User: The target is a helix-turn-helix domain-containing protein from Lachnospiraceae: MKSFRETYESLKKGQRDATIAAKANLHKSTLSRIKNEVIPPKRDYLWSLAMALELTMDETDELFSSCGLCMASQYHLTDLEKEREDIIKECISAGKYSVVELDIRLYEAGYQPLGNKGTK
My starting minibinder is: MDERLRELFERFKEEPSPEAAVELEEEVEKYGTKSMIKELLKLFIEYFRKNPESLNEEENAFARQIFYFLYKIRKEWDREDER

Backbone model:
């Protein structure tokens, strides 16, 4: 199984880290720390990267697996968290990578928006 | 329709920016009610949903910041209403 760094480098297809971090609404240092295994990635970071890289569901699952996580896993998730992530999966499955539209869908269902980090 | 609500929506939908988002947050914290918050969010949802994939970087930043802010305010007020 490839490491997160190897998997991410393959999936980013030559895009710059700064560009991807901006699209994912992640600090550049956060992405660097995840790549260098200084911090374990949160599920929302991986969802944000999947949206920013415009990944398929299979590629997204590969990204999660590279961190020892399961995209469809029930491990450590409440029923509400699973329902929230089903909305995110629907967007990715449909090839709809607008974070604004995703955040609207999450808000309308009563869930926390994905782009909650890095804003003031 | 509340004239204050209309003024806020019109002012910020035409010049969205991170600075505009901060100004809107300040106005909502100062004068906002649950009814005003819900209506303002509805207006911005309708506005941004029209062409979400054509938003520029400043519009995207404004929208994400505003939706997160309004979500937190709504959640806080819902908690206060559980008497």
Where do they meet?

Advisor: Binder helices 3 and 4 lie against a target helix bearing hydrophobic V100, I104 and Y107 and acidic E101 and E108. They also touch the following loop and target N25. All structures and binding effects here are computed predictions, not measurements.

Mutations are always in the binder, and residues numbered 98 or higher are the target's. Each candidate builds on the reference, the best design so far.

User: Does the P52K, R64A, F69S candidate bind more tightly than the start?

Advisor: Yes, more tightly by prediction, so it becomes the reference. In helix 3, K52 turns a packing contact with E101 into a salt bridge, a plausible benefit. In helix 4, A64 trades target N25 and V99 for V100, while position 69 stays uninvolved. The pose shifts too, so credit is hard to assign.

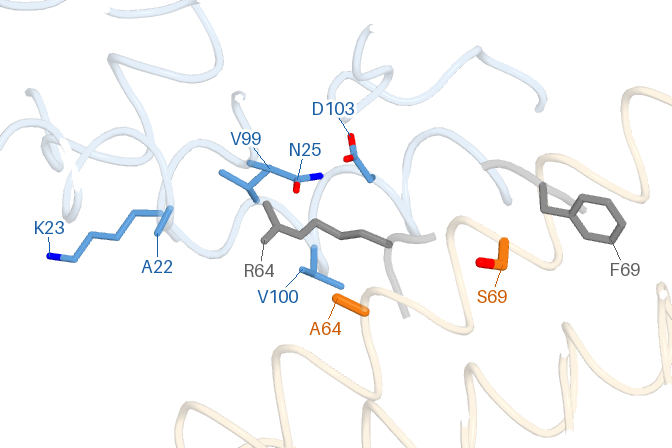
R64A and F69S near target N25, V99 and V100, with old side chains gray, new ones orange and target residues blue. Dashes in these pictures mark polar contacts in a single prediction; the description keeps to bonds found in a majority of the models.

User: After L41Q, F67W and Y68W, does binding go down?

Advisor: Yes, predicted binding goes down, with no reliable pose. Helix 3's L41 covers Y107, helix 4's F67 touches D103, I104 and Y107, and Y68 hydrogen-bonds to target N25 and D103. Polar glutamine or bulky tryptophans may fit poorly.

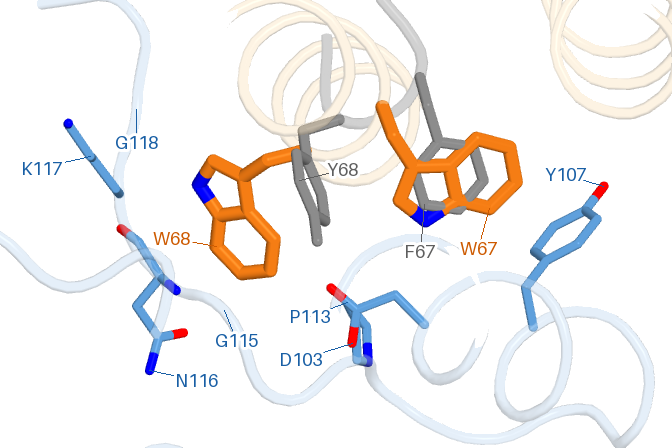
Y68W and F67W near target D103, Y107 and P113.

User: Would R49Y, K52N and Y68H tighten or loosen the grip?

Advisor: Loosen it greatly, the prediction says, leaving the pose uncertain. Besides changing Y68, this removes the helix 3 charges that pair with E101 and E108, a likely cost.

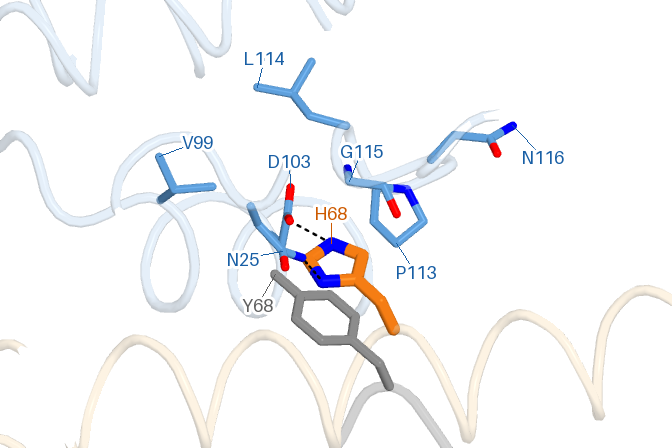
Y68H near target N25, D103 and G115.

User: Does L41V bind more tightly than the reference?

Advisor: Yes, it is predicted to, and it becomes the reference. The smaller valine still touches Y107. The binder shifts, bringing R49 onto I104 and L55 onto V100 while other contacts go, so the gain may reflect overall seating.

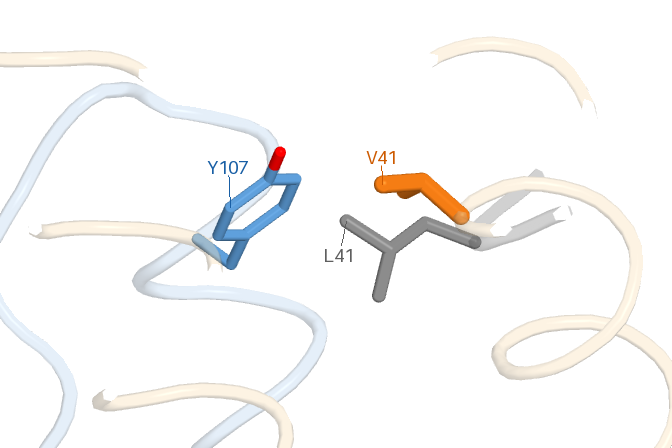
L41V beside target Y107.

User: Does A64L, F67M, Y71L give a tighter binder?

Advisor: No, a far weaker one in the prediction, without a dependable pose. In helix 4, F67 rests on I104 and Y107, and Y71 spans Y107, Y111, Q112 and P113. Losing those broad rings may hurt, as may enlarging A64 beside target N25.

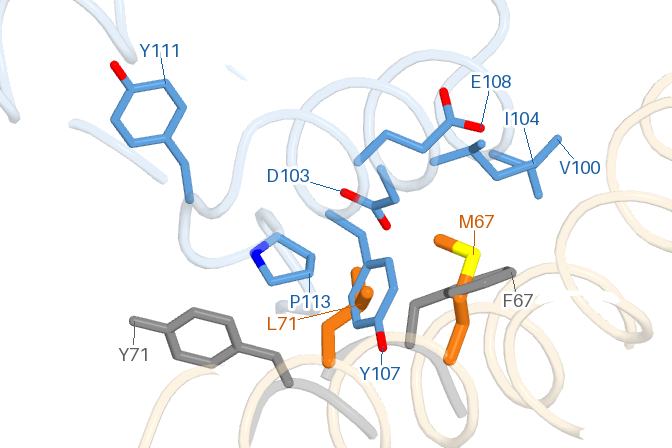
Y71L and F67M laid onto the earlier pose, near target I104, Y107 and P113.

User: Is binding lower after R49F?

Advisor: Yes, predicted binding drops sharply, and no clear pose emerges. R49 lies against I104 and forms salt bridges with E101 and E108. Phenylalanine offers packing but no charge, so this lone mutation suggests those bridges matter.

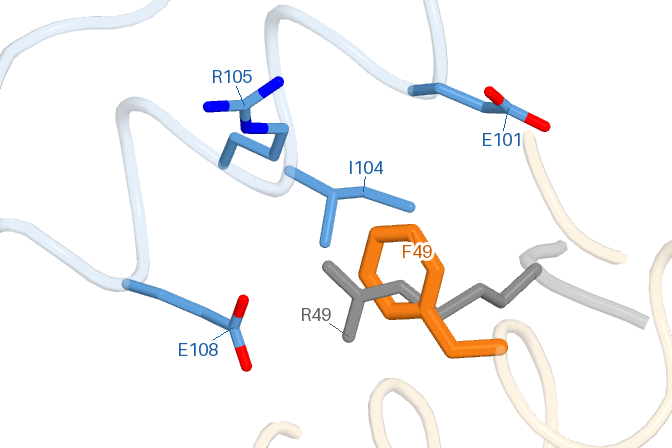
R49F near target E101, I104 and E108.

User: Would F67Y with Y71F tighten or loosen the grip?

Advisor: Loosen it greatly, by prediction, with the pose unresolved. Both rings remain, but a hydroxyl appears near I104 and another disappears from the ring against Y107 and P113. Burying the new one could be costly, though neither change is isolated.

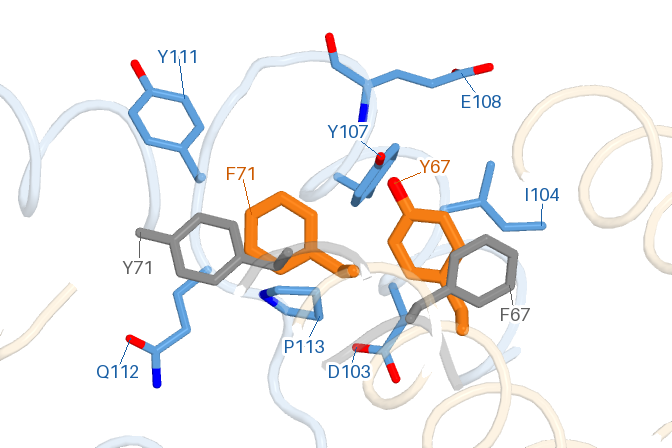
F67Y and Y71F laid onto the earlier pose, near target I104, Y107 and P113.

User: Does I45W, L55V, A64S bind more tightly than the reference?

Advisor: No, modelled binding is much weaker, with no trustworthy pose. Helix 3's I45 meets I104 and E108, loop residue L55 meets V100, and A64 meets target N25. Tryptophan may crowd the interface, while valine may fall short.

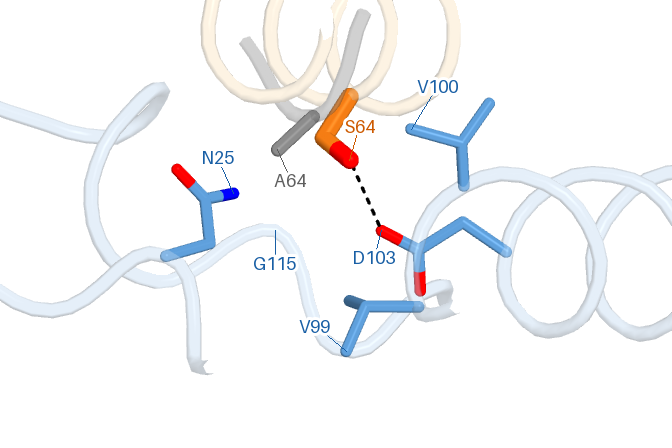
A64S near target N25, V99 and V100.

User: Does the R49Y, A64R, Y71N candidate hold on more tightly?

Advisor: No, far less tightly in the model, which finds no firm pose. Restoring arginine near target N25 comes with losing both R49's charge and Y71's ring against Y107, the likelier problems.

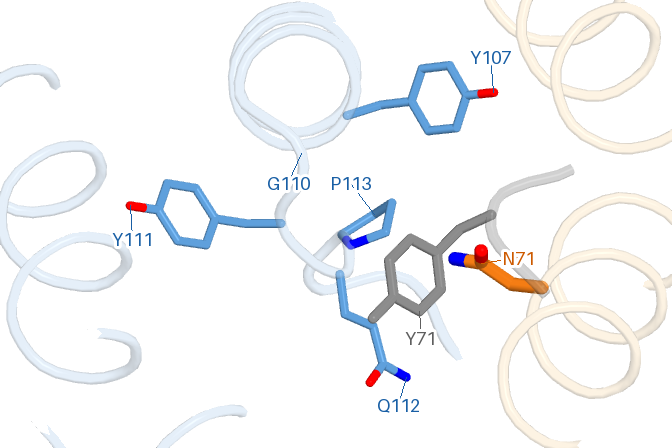
Y71N near target Y107, Y111 and P113.

User: After Y68S, does binding go down?

Advisor: Yes, it is predicted to fall steeply. Y68 leans on Q112, whereas serine hydrogen-bonds to target N25 and touches G115. The binder shifts, losing R49's contact with I104 and L55's with V100, and the new contacts apparently cannot compensate here.

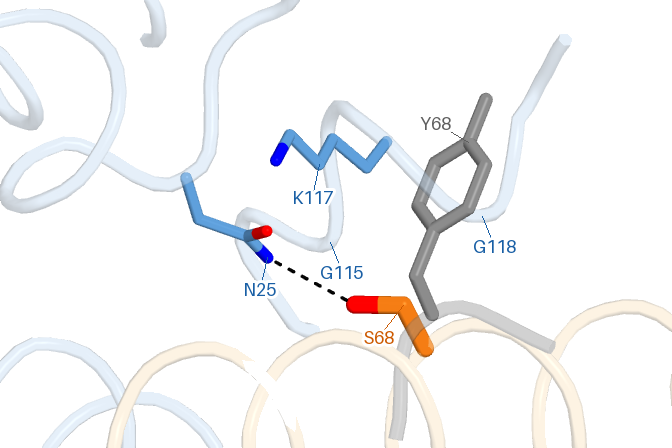
Y68S near target N25 and G115, with the old binder laid onto the new pose.

User: Would M1S with Y68S tighten or loosen the grip?

Advisor: Loosen it, by prediction. S68 again exchanges Q112 for target N25 and G115 in a shifted pose. Position 1, at the binder's tip, has no lasting contact either way, so its effect is unexplained.

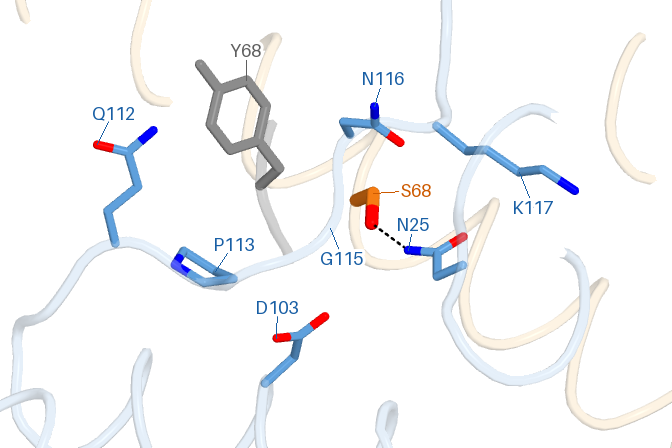
Y68S near target N25, Q112 and G115.

User: Does E39D, V41M, Y68S bind more tightly than the reference?

Advisor: Yes, predicted binding is much tighter, making this the reference. In helix 3, position 39 stays off the target and the longer M41 keeps Y107. S68 bonds to target N25. The pose shifts, and binder helix 2 catches the target's tail: E25 hydrogen-bonds to T119 and E29 pairs with K120. Since Y68S alone is unfavorable, the combination seems to matter.

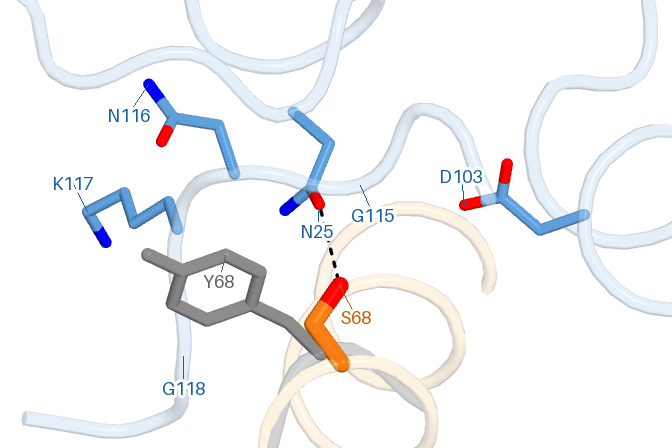
Y68S near target N25 and G115, with the old binder laid onto the new pose.

User: Does the E14A, F62L candidate bind more tightly?

Advisor: Yes, in the prediction, and it is the new reference. Neither position, in helices 1 and 4 respectively, steadily touches the target before or after. Binder V22 gains T119 and S68 gains G115, but other contacts go, so any benefit is presumably indirect.

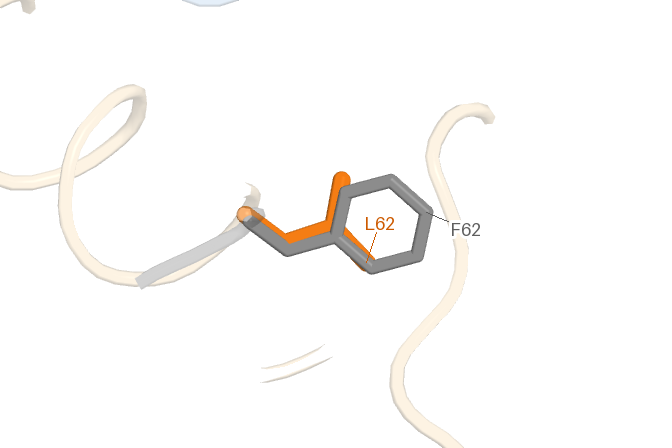
F62L, with no target residue close enough to draw.

User: After V22D, A63L and Q65E, does binding go down?

Advisor: Yes, modelled binding goes down. In helix 2, V22D gives up T119. In helix 4, L63 keeps V100, while Q65E trades G118 and T119 for K117. Binder E25 and E29 also lose their bonds to the tail, and R49 its bridge to E101, which probably explains the decline.

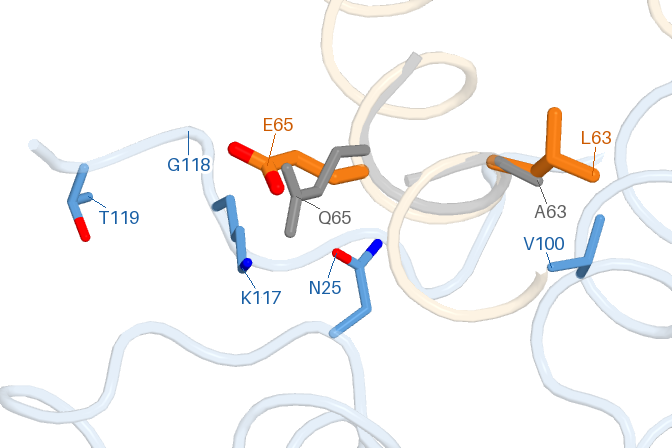
Q65E and A63L near target V100, K117 and T119.

User: Would E26D, A63L and I66L tighten or loosen the grip?

Advisor: Tighten it, the model predicts, so this becomes the reference. Helix 2's D26 forms a salt bridge with K120, which E26 only touches. In helix 4, L66 settles onto T119, which I66 grazes, and L63 stays on V100. A64 gains a backbone hydrogen bond with target N25. A better-held tail may be responsible.

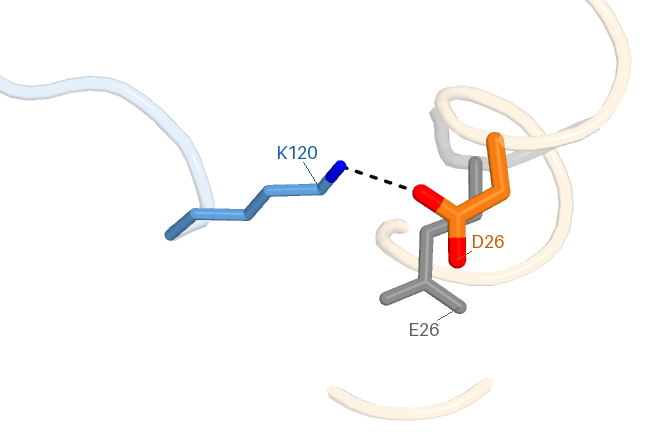
E26D beside target K120.

User: Does F48Y, N60P, F67Y bind more tightly than the reference?

Advisor: No, predicted binding is far weaker. Helix 3's Y48 keeps V100, E101 and I104 and adds a hydrogen bond to S98. Y67 keeps its partners, and position 60 still grazes V100. These contacts explain little, though buried hydroxyls or a proline in helix 4 could be costly.

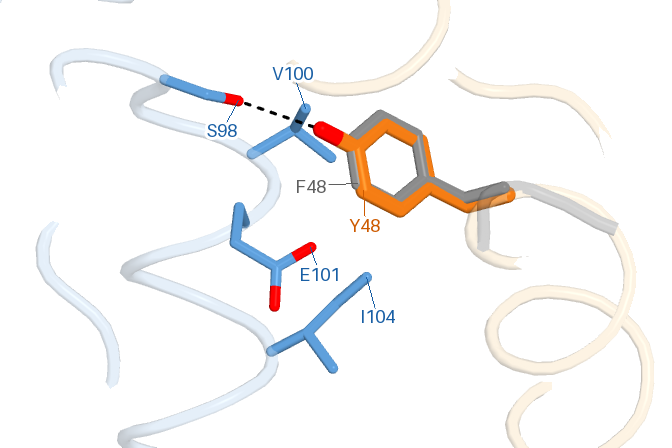
F48Y near target S98, V100 and I104.

User: Does F48M, E57Y, R74V give a tighter binder?

Advisor: No, a weaker one by prediction. M48 retains V100 and I104 but loses E101. In helix 4, Y57 replaces a salt bridge to target K23 with packing on target T19 and K23, and V74 loses arginine's hydrogen bond and packing with Y107. Any of these losses could contribute.

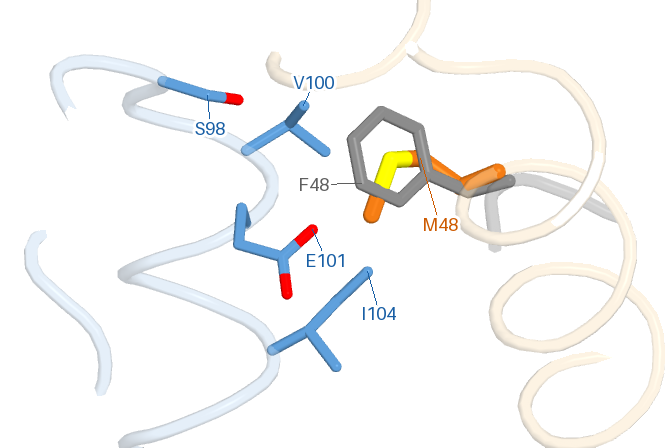
F48M near target V100, E101 and I104.

User: Is binding lower after F44Y, A64V and Q65R?

Advisor: Yes, much lower in the prediction. Helix 3's Y44 adds I104 to V100, but V64 loses the backbone bond to target N25, and R65 leaves K117, G118 and T119. Binder V22 and E25 lose tail contacts too. Arginine may be unwelcome beside that lysine-bearing tail.

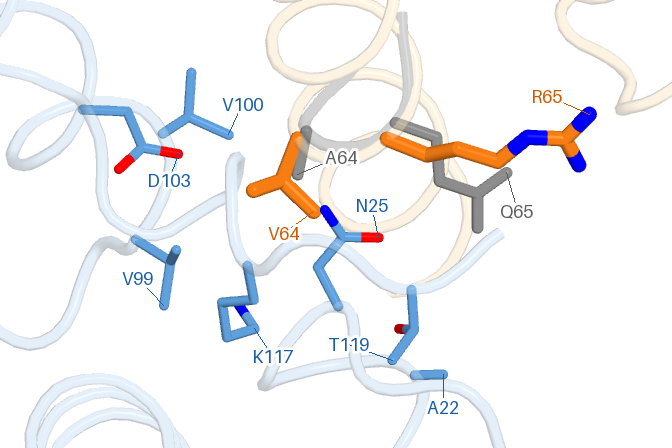
A64V and Q65R near target N25, K117 and T119.

User: Would A21Q, M41I and Q65N tighten or loosen the grip?

Advisor: Loosen it, by prediction. Helix 2's Q21 loses a faint touch on T119, I41 keeps Y107, and the shorter N65 only brushes target N25 and K117. L66's packing and S69's backbone bond with T119 also vanish, again suggesting a looser tail.

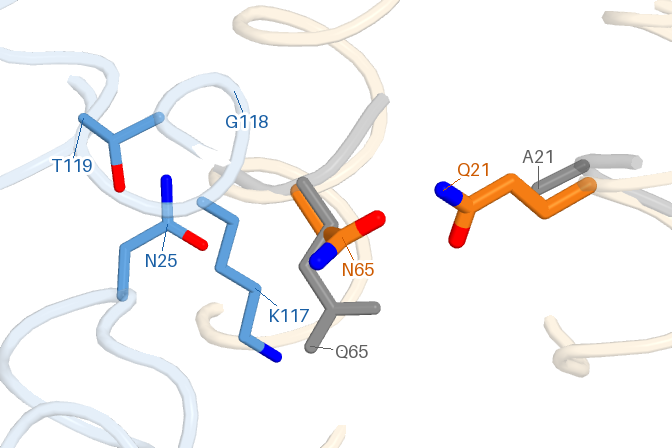
Q65N and A21Q near target N25, K117 and T119.

User: Which design comes out best, and what does this target want?

Advisor: The reference completed by E26D, A63L and I66L, which is predicted to bind far better than the start: MDERLRELFERFKAEPSPEAAVELEDEVEKYGTKSMIKDLMKLFIEYFRKNKESLNEEENALLAQLFSSLYKIRKEWDREDER

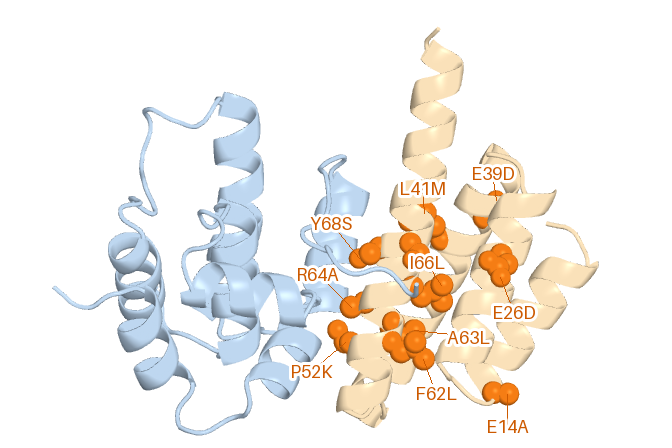
The final complex, target pale blue and binder pale orange, with side chains that differ from the start as orange spheres.

The predictions favor hydrophobic binder residues over target V100, I104 and Y107: M41, F44, I45, F48, L63, F67 and Y71. Around them, they favor positive R49 and K52 facing E101 and E108, R74 on Y107, and negative E57 facing target K23. Small A64 and S68 suit target N25, although S68 works only alongside other mutations. The target's tail is best held by acidic E25, D26 and E29 near K120, with V22, Q65, L66 and S69 around T119.

They disfavor an aromatic in place of R49, the clearest single lesson. With less certainty, because the mutations come in groups, they also disfavor replacing F48, F67, Y71 or Q65, enlarging A64, and any change that releases the tail.